The target is the ribosomal silencing factor RsfS from an alphaproteobacterium.

Target sequence: MEVKDTIKLVQKILEDHKAENIVTVDLRGKTTIGDYMMIASGSSNRQVKALAELIVQNFKNINLPIGKPEGLPEGDWVLIDTGNVIVHLFRPEVRDFYNLEKMWEADLTENSIQNEGSTADH

Starting design, a 94-residue minibinder: SAEEAARKREKRLLVLRAKSYLFILQRVDDRELRQKVFNAILETLNKIVPLIPEEERERARRKIEELRGLGIDPEKRAEIERLIGEIIEELEAQ

The two are predicted to dock like this:
Amino acid sequence: MEVKDTIKLVQKILEDHKAENIVTVDLRGKTTIGDYMMIASGSSNRQVKALAELIVQNFKNINLPIGKPEGLPEGDWVLIDTGNVIVHLFRPEVRDFYNLEKMWEADLTENSIQNEGSTADH
Amino acid sequence: SAEEAARKREKRLLVLRAKSYLFILQRVDDRELRQKVFNAILETLNKIVPLIPEEERERARRKIEELRGLGIDPEKRAEIERLIGEIIEELEAQ
Repeated sequence: MEVKDTIKLVQKILEDHKAENIVTVDLRGKTTIGDYMMIASGSSNRQVKALAELIVQNFKNINLPIGKPEGLPEGDWVLIDTGNVIVHLFRPEVRDFYNLEKMWEADLTENSIQNEGSTADH
Repeated sequence: SAEEAARKREKRLLVLRAKSYLFILQRVDDRELRQKVFNAILETLNKIVPLIPEEERERARRKIEELRGLGIDPEKRAEIERLIGEIIEELEAQ
């Protein structure tokens, strides 16, 4: 299964089950054969766990390899390794605090006011 | 206590962050991005150290310093990634 098909599958599961703020990040940059990170939010620990279980079950149903989820009992942050795509499911406050996306903010083309220069935090 | 529970939760989330960055490091080939991810790993590991038992902290610091000394040398990619995994597992177990 190509990585783009994996992204579409995960995207559809997340959308169908009301995950919020779904983001896909190209880990290799300008590559046609890349690895990706997908990040989404669930409104409750229960929803985060349910989303993770749905992803795992869907991959198993079509005989695709999938790693054991990390963080599943707690459900405030769940990490799933699907091979070429790693999926992060978060409670919103955990997502904001741990901010995996931050690394790519500095590398994007930004205007002079990016990162809110007068109110930037460390 | 509430303080111990908050400390355990913070450690668990930082461990997840370190595991996430290791996954990224294992797949990224761009040198500049690899350096950023590696630095984020070191920062994350150093944040876990004060959250483990005091008697384990010096050993952890020495392993993190060993890792820092290796850097992102492309000839040692497997060794670097293996050492990161070992450090994460050890910190998680504390």

Every structure and every binding effect described here is computed, not measured, and any of them could be mistaken.

The first trial is R17Q, on the binder's first helix. The edit is expected to enhance affinity, so it is carried forward and becomes the parent. In the starting design, the binder's R17 lies against the target's W77. Q17 keeps that contact, adds Y98, and its side chain hydrogen-bonds to the backbone of Y98. A likely reason is that glutamine, polar but uncharged, suits a spot between two aromatic rings and a backbone polar group, where arginine's charge finds no acidic partner.

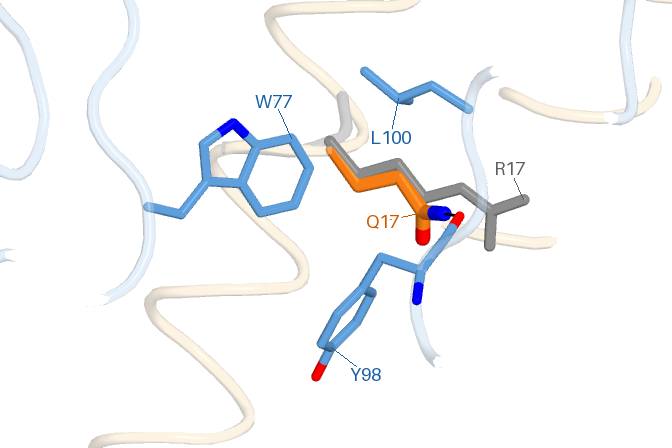
Close-up of R17Q with target residues W77, Y98 and L100, showing the old side chain in gray, the new one in orange and the target in blue. The close-ups each come from a single predicted structure, whose polar contacts are dashed; the discussion ignores those that don't recur across predictions.

The second trial is F23D, further along the same helix. This edit is expected to reduce affinity greatly, and the parent stays as it is. In the parent, the binder's F23 rests on the target's L79 and I86, two greasy strand residues. With D23, the prediction no longer settles on a trustworthy way of docking. Aspartate is short and negatively charged, so it probably can't replace the ring's greasy contact, and the target's own acidic D81 is close by.

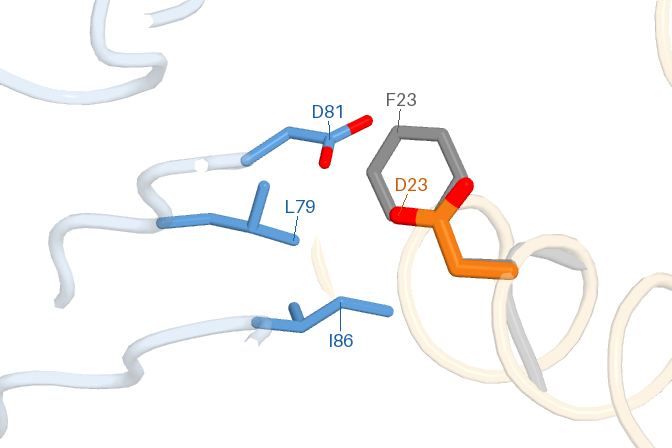
Close-up of F23D, laid onto the earlier design's pose, with target residues L79, D81 and I86.

The third trial joins two edits, S20A/E75K. Together they are expected to enhance affinity, and the pair goes into the parent. Position 20 is on the first helix, where both the old serine and the new alanine sit against the target's L100. Alanine drops a hydroxyl group that has no listed polar partner, which may help beside a leucine. Position 75 is in a binder loop and has no lasting contact with the target before or after, so the contacts don't say what K75 contributes. The binder's F23 also picks up contact with D81. Since the edits come together, neither can be given the credit.

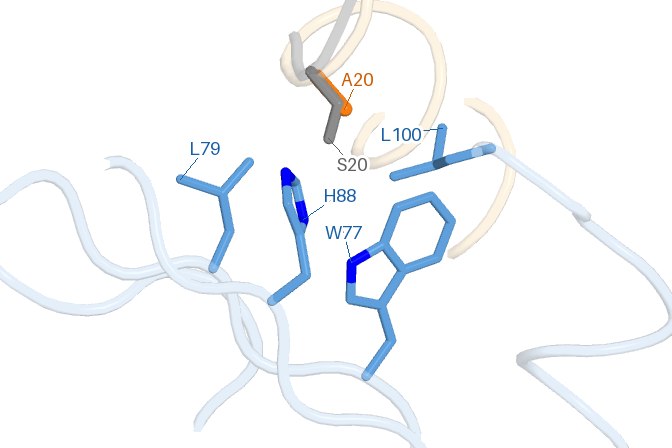
Close-up of S20A with target residues W77, L79, H88 and L100.

Next comes R27N, near the end of the first helix. We see a large loss here: the edit is expected to reduce affinity severely, and it is dropped. The parent's R27 does a great deal. Its side chain lies along the target's L27, D35 and I86, forms a salt bridge with D81, and hydrogen-bonds to the backbone of G83, while its own backbone hydrogen-bonds to the target's R28. With N27, no dependable docking is predicted. Asparagine is shorter and uncharged, so it can't form the salt bridge and probably can't span the same contacts.

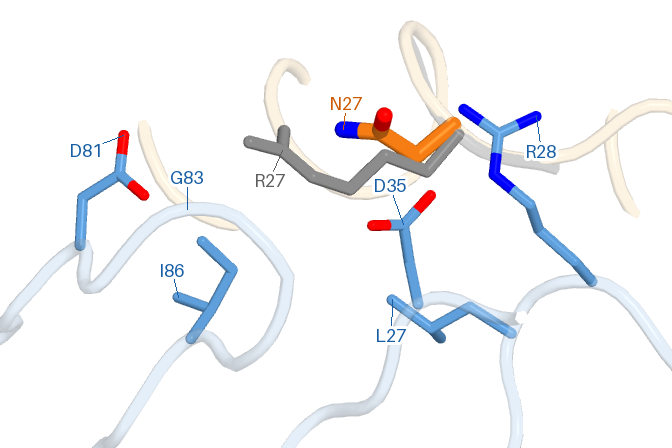
Close-up of R27N, laid onto the earlier design's pose, with target residues L27, R28, D35, D81, G83 and I86.

Now L13I, a swap between two greasy side chains of the same size. It is expected to reduce affinity by a wide margin, so the parent keeps its leucine. That L13 sits against the target's W77 and Y98. I13 touches both and also reaches D76 and V94, so a simple count of neighbors would mislead us. There are changes elsewhere: the binder's R9 comes near the target's R91, positive against positive, R27 loses I86, and L33 loses M103. Isoleucine branches closer to the backbone than leucine, and that difference in shape may disturb the fit, but the contacts don't fully explain so large a drop.

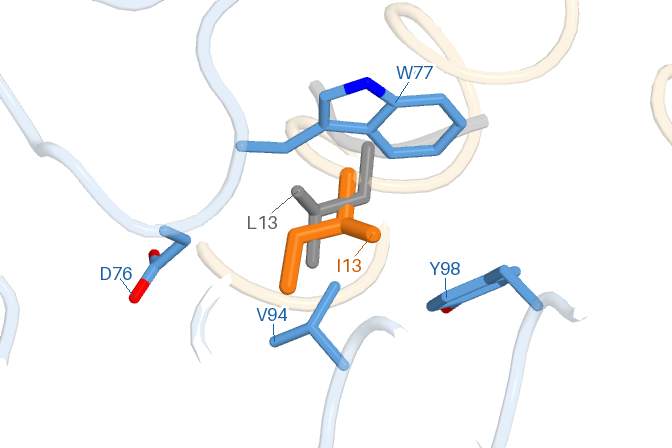
Close-up of L13I with target residues D76, W77, V94 and Y98.

The following trial pairs Q17M/Y21E, both on the first helix. The pair is expected to reduce affinity sharply, and the parent is unchanged. M17 still touches W77 and Y98 and adds L100, but it can't make glutamine's hydrogen bond to the backbone of Y98. Y21 in the parent covers the target's L100 and M103, while E21 keeps only M103. Binder residues F23, R27 and L33 each lose a greasy contact too, though R27 gains a salt bridge with D35. The lost hydrogen bond is one plausible cause, but this trial alone can't divide the blame.

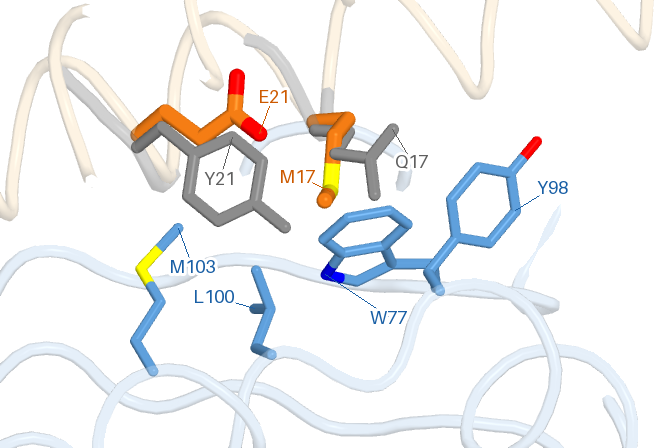
Close-up of Q17M and Y21E with target residues W77, Y98, L100 and M103.

We return to position 23 with F23K. This time the edit is expected to enhance affinity, and K23 enters the parent. The outgoing F23 touches the target's L79 and D81. K23 touches both, adds I86, and forms a salt bridge with D81. Lysine seems to suit this mixed patch because its long carbon chain can lie on greasy residues while its positive charge meets the aspartate. That also fits the poor showing of D23, which is short and carries the opposite charge.

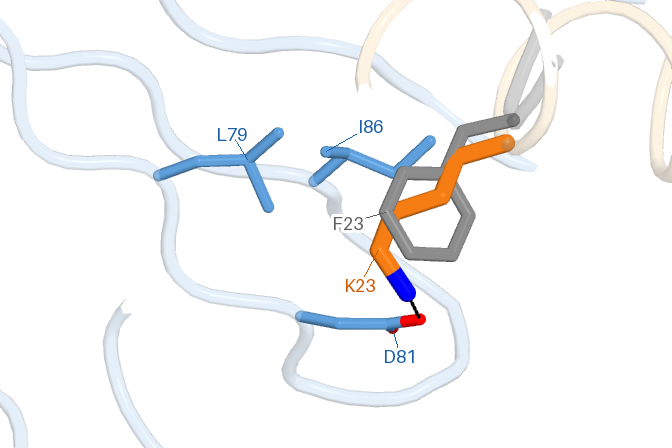
Close-up of F23K with target residues L79, D81 and I86.

L14A trims a side chain on the first helix. Its expected effect on affinity is close to nil, and the parent stands. L14 only grazes the target's Y98, and so does A14. The neighboring Q17 loses its hydrogen bond to the backbone of Y98 in this model, yet the outcome hardly moves. The simplest reading is that a side chain at the rim has little to lose.

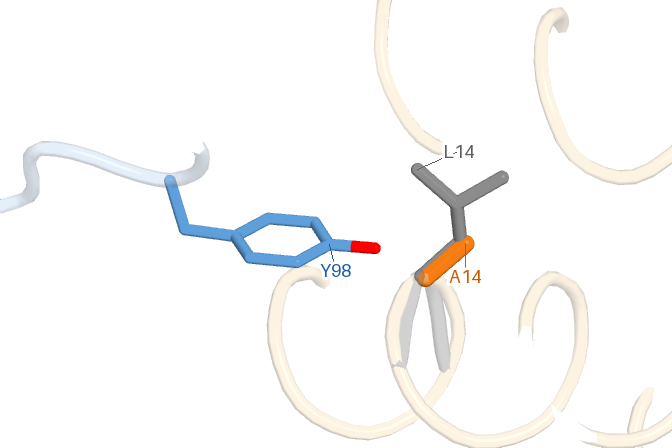
Close-up of L14A with target residue Y98.

L14Y goes the other way at the same position, from medium to large. Again, affinity is expected to stay about where it is, and the edit is not kept. Y14 does settle more fully against Y98, aromatic beside aromatic, but the added contact brings no predicted gain. Taken with A14, this suggests that position 14 is tolerant and contributes little.

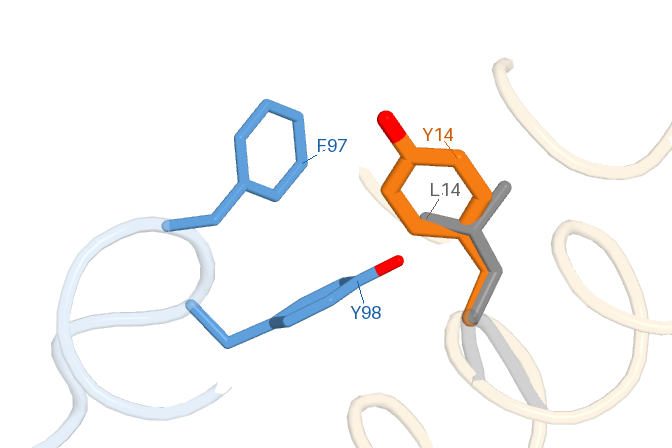
Close-up of L14Y with target residues F97 and Y98.

L13R puts a positive charge where the parent has leucine. The edit is expected to reduce affinity, a plain loss rather than a collapse, and the parent keeps L13. R13 gives up W77, touches V94 and Y98, and forms a salt bridge with the target's D76. But in the parent, D76 is already paired with the binder's R9, and that bridge disappears. So the new charge seems to replace an existing bridge at the cost of a greasy contact. Q17's hydrogen bond to Y98 is lost as well.

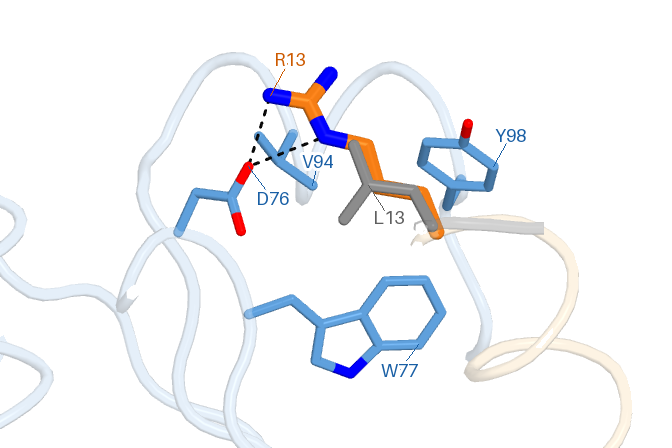
Close-up of L13R with target residues D76, W77, V94 and Y98.

The next pair is K19Y/Y21L. Together these edits are expected to reduce affinity heavily, and neither is adopted. K19 in the parent lies against the target's E70 and forms a salt bridge with it, whereas Y19 only skims E70. L21 holds on to M103 but lets go of L100. Further along, the binder's R12 loses its salt bridge with E74, K23 loses I86, and L33 loses M103. Tyrosine has no positive charge to offer E70, which probably hurts, but the two edits aren't separated here.

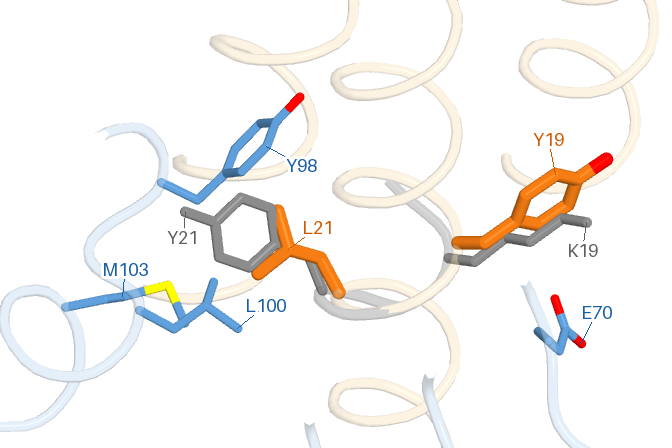
Close-up of Y21L and K19Y with target residues E70, Y98, L100 and M103.

With L33I we move to the second helix. Affinity is expected to remain essentially level, and the parent is kept. L33 rests on the target's M103 and W104, while I33 has only a light touch on W104. The contact visibly thins without a matching penalty, so this corner probably carries little of the predicted binding.

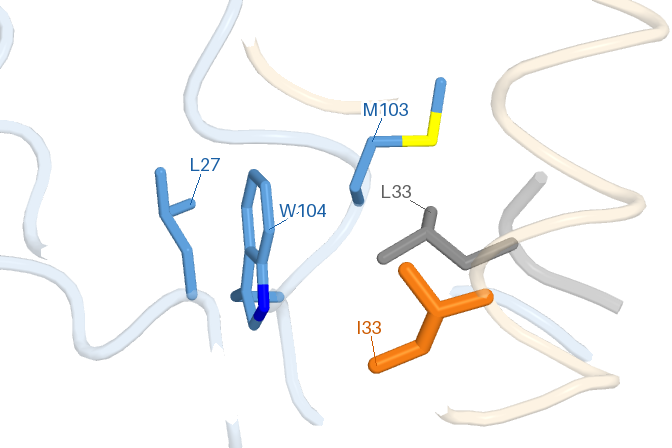
Close-up of L33I with target residues L27, M103 and W104.

Y21F removes just a hydroxyl group from the first helix. No real shift in affinity is expected, and the parent stays. Both Y21 and F21 cover L100 and M103, and the parent's hydroxyl has no listed hydrogen bond to the target. Losing it therefore appears to cost nothing.

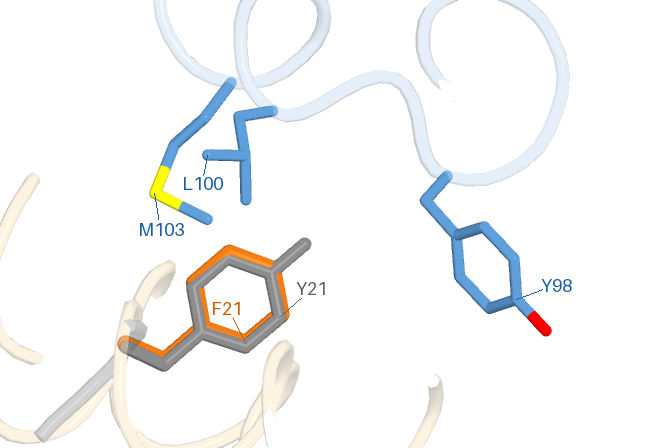
Close-up of Y21F with target residues Y98, L100 and M103.

Y21Q/D29Q changes position 21 again, together with a loop residue just after the first helix. The pair is expected to leave affinity roughly unchanged, so the parent carries on. Q21 has no lasting contact with the target, and Q29 trades D29's salt bridge with the target's R28 for a faint touch on L27 and R28. On paper two contacts are gone, yet little is lost. Either both matter little, or their effects offset each other; the pair can't tell us which.

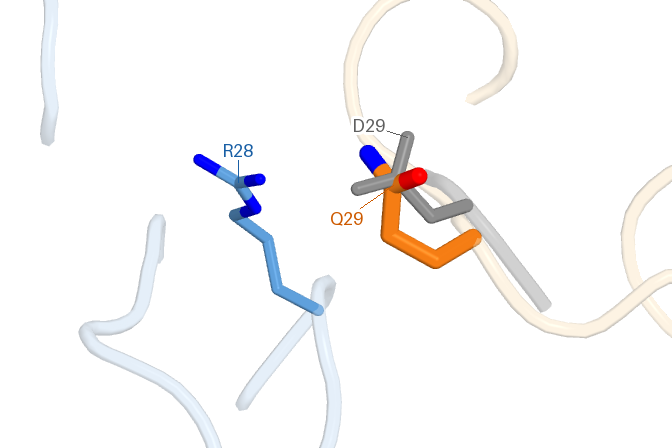
Close-up of D29Q with target residue R28.

L16N places a polar side chain on the first helix. Here a steep fall is predicted: the edit is expected to reduce affinity greatly, and the parent keeps L16. That leucine lies against the target's E70 and W77; N16 keeps only W77. Q17's hydrogen bond to Y98 goes, as does K23's contact with D81. Asparagine is smaller and polar, so it is probably a poor partner for the broad, greasy face of tryptophan.

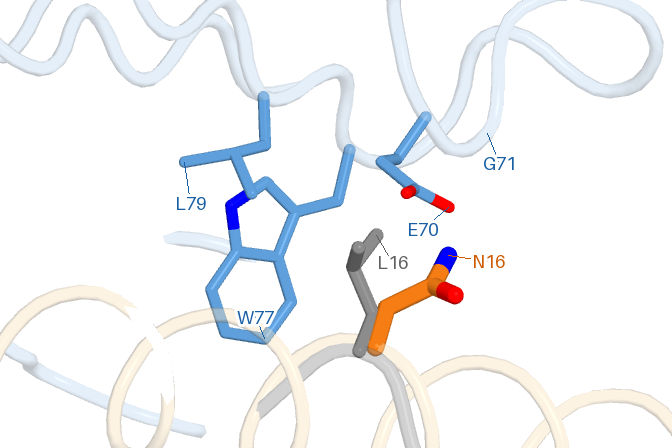
Close-up of L16N with target residues E70, G71, W77 and L79.

Y21E tests the glutamate at position 21 by itself. Affinity is expected to hold about steady, and the parent is retained. E21 loses lasting contact with L100 and M103, and L33 also lets go of M103, but the design tolerates it. This casts light on the earlier Q17M/Y21E pair: if E21 alone is nearly harmless, most of that loss may come from M17, or from the two together. The parent has changed at position 23 since then, so this remains an inference.

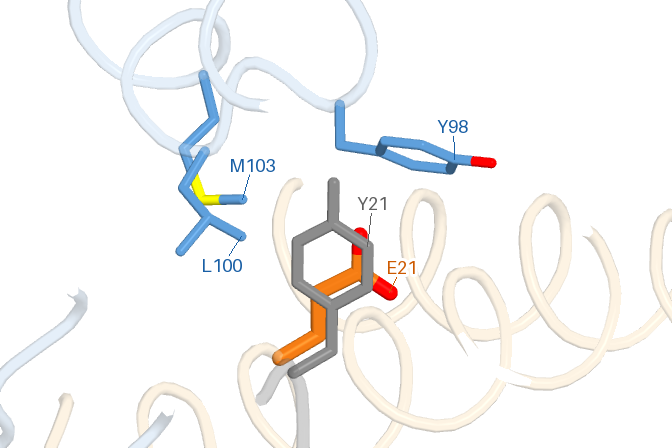
Close-up of Y21E with target residues Y98, L100 and M103.

The best design overall is therefore the parent left by F23K, which carries R17Q, S20A, E75K and F23K. Compared with the starting design, it is expected to enhance affinity by a large margin.

Final design: SAEEAARKREKRLLVLQAKAYLKILQRVDDRELRQKVFNAILETLNKIVPLIPEEERERARRKIEELRGLGIDPKKRAEIERLIGEIIEELEAQ

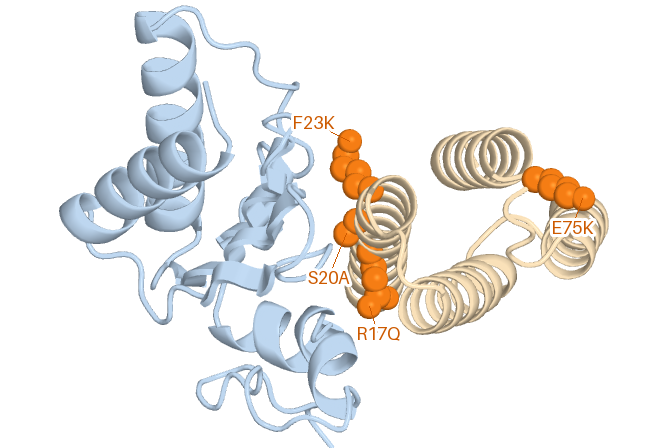
The whole final complex, with the target in pale blue, the binder in pale orange, and the side chains that differ from the start as orange spheres.

So what does this target want from a binder? The predictions favor a first helix that alternates greasy and charged contacts. Leucine belongs at 13 and 16, against W77: isoleucine and arginine both lose at 13, and asparagine loses at 16. Between W77 and Y98, position 17 favors glutamine over arginine; methionine looks doubtful, though it was tried only alongside Y21E.

Positive charge suits the target's acidic residues. R27 serves D35 and D81, and asparagine can't stand in for it. At 23, a long, positive lysine is preferred to phenylalanine, and aspartate fails. K19 faces E70 and is probably worth keeping, although its only replacement came with Y21L. R9 and R12 pair with D76 and E74 in the final model, but neither was itself varied.

Positions 14, 21 and 33 have more freedom. Alanine and tyrosine are tolerated at 14, isoleucine at 33, and phenylalanine or glutamate at 21. Alanine at 20 and lysine at 75 are favored only as a pair.

What should be avoided is a short or acidic side chain beside D81, a polar one in place of L16, and any new salt bridge that costs a good greasy contact or an existing bridge. More contacts don't guarantee a better design: I13 touches more of the target than L13 does, and is still predicted to be much worse.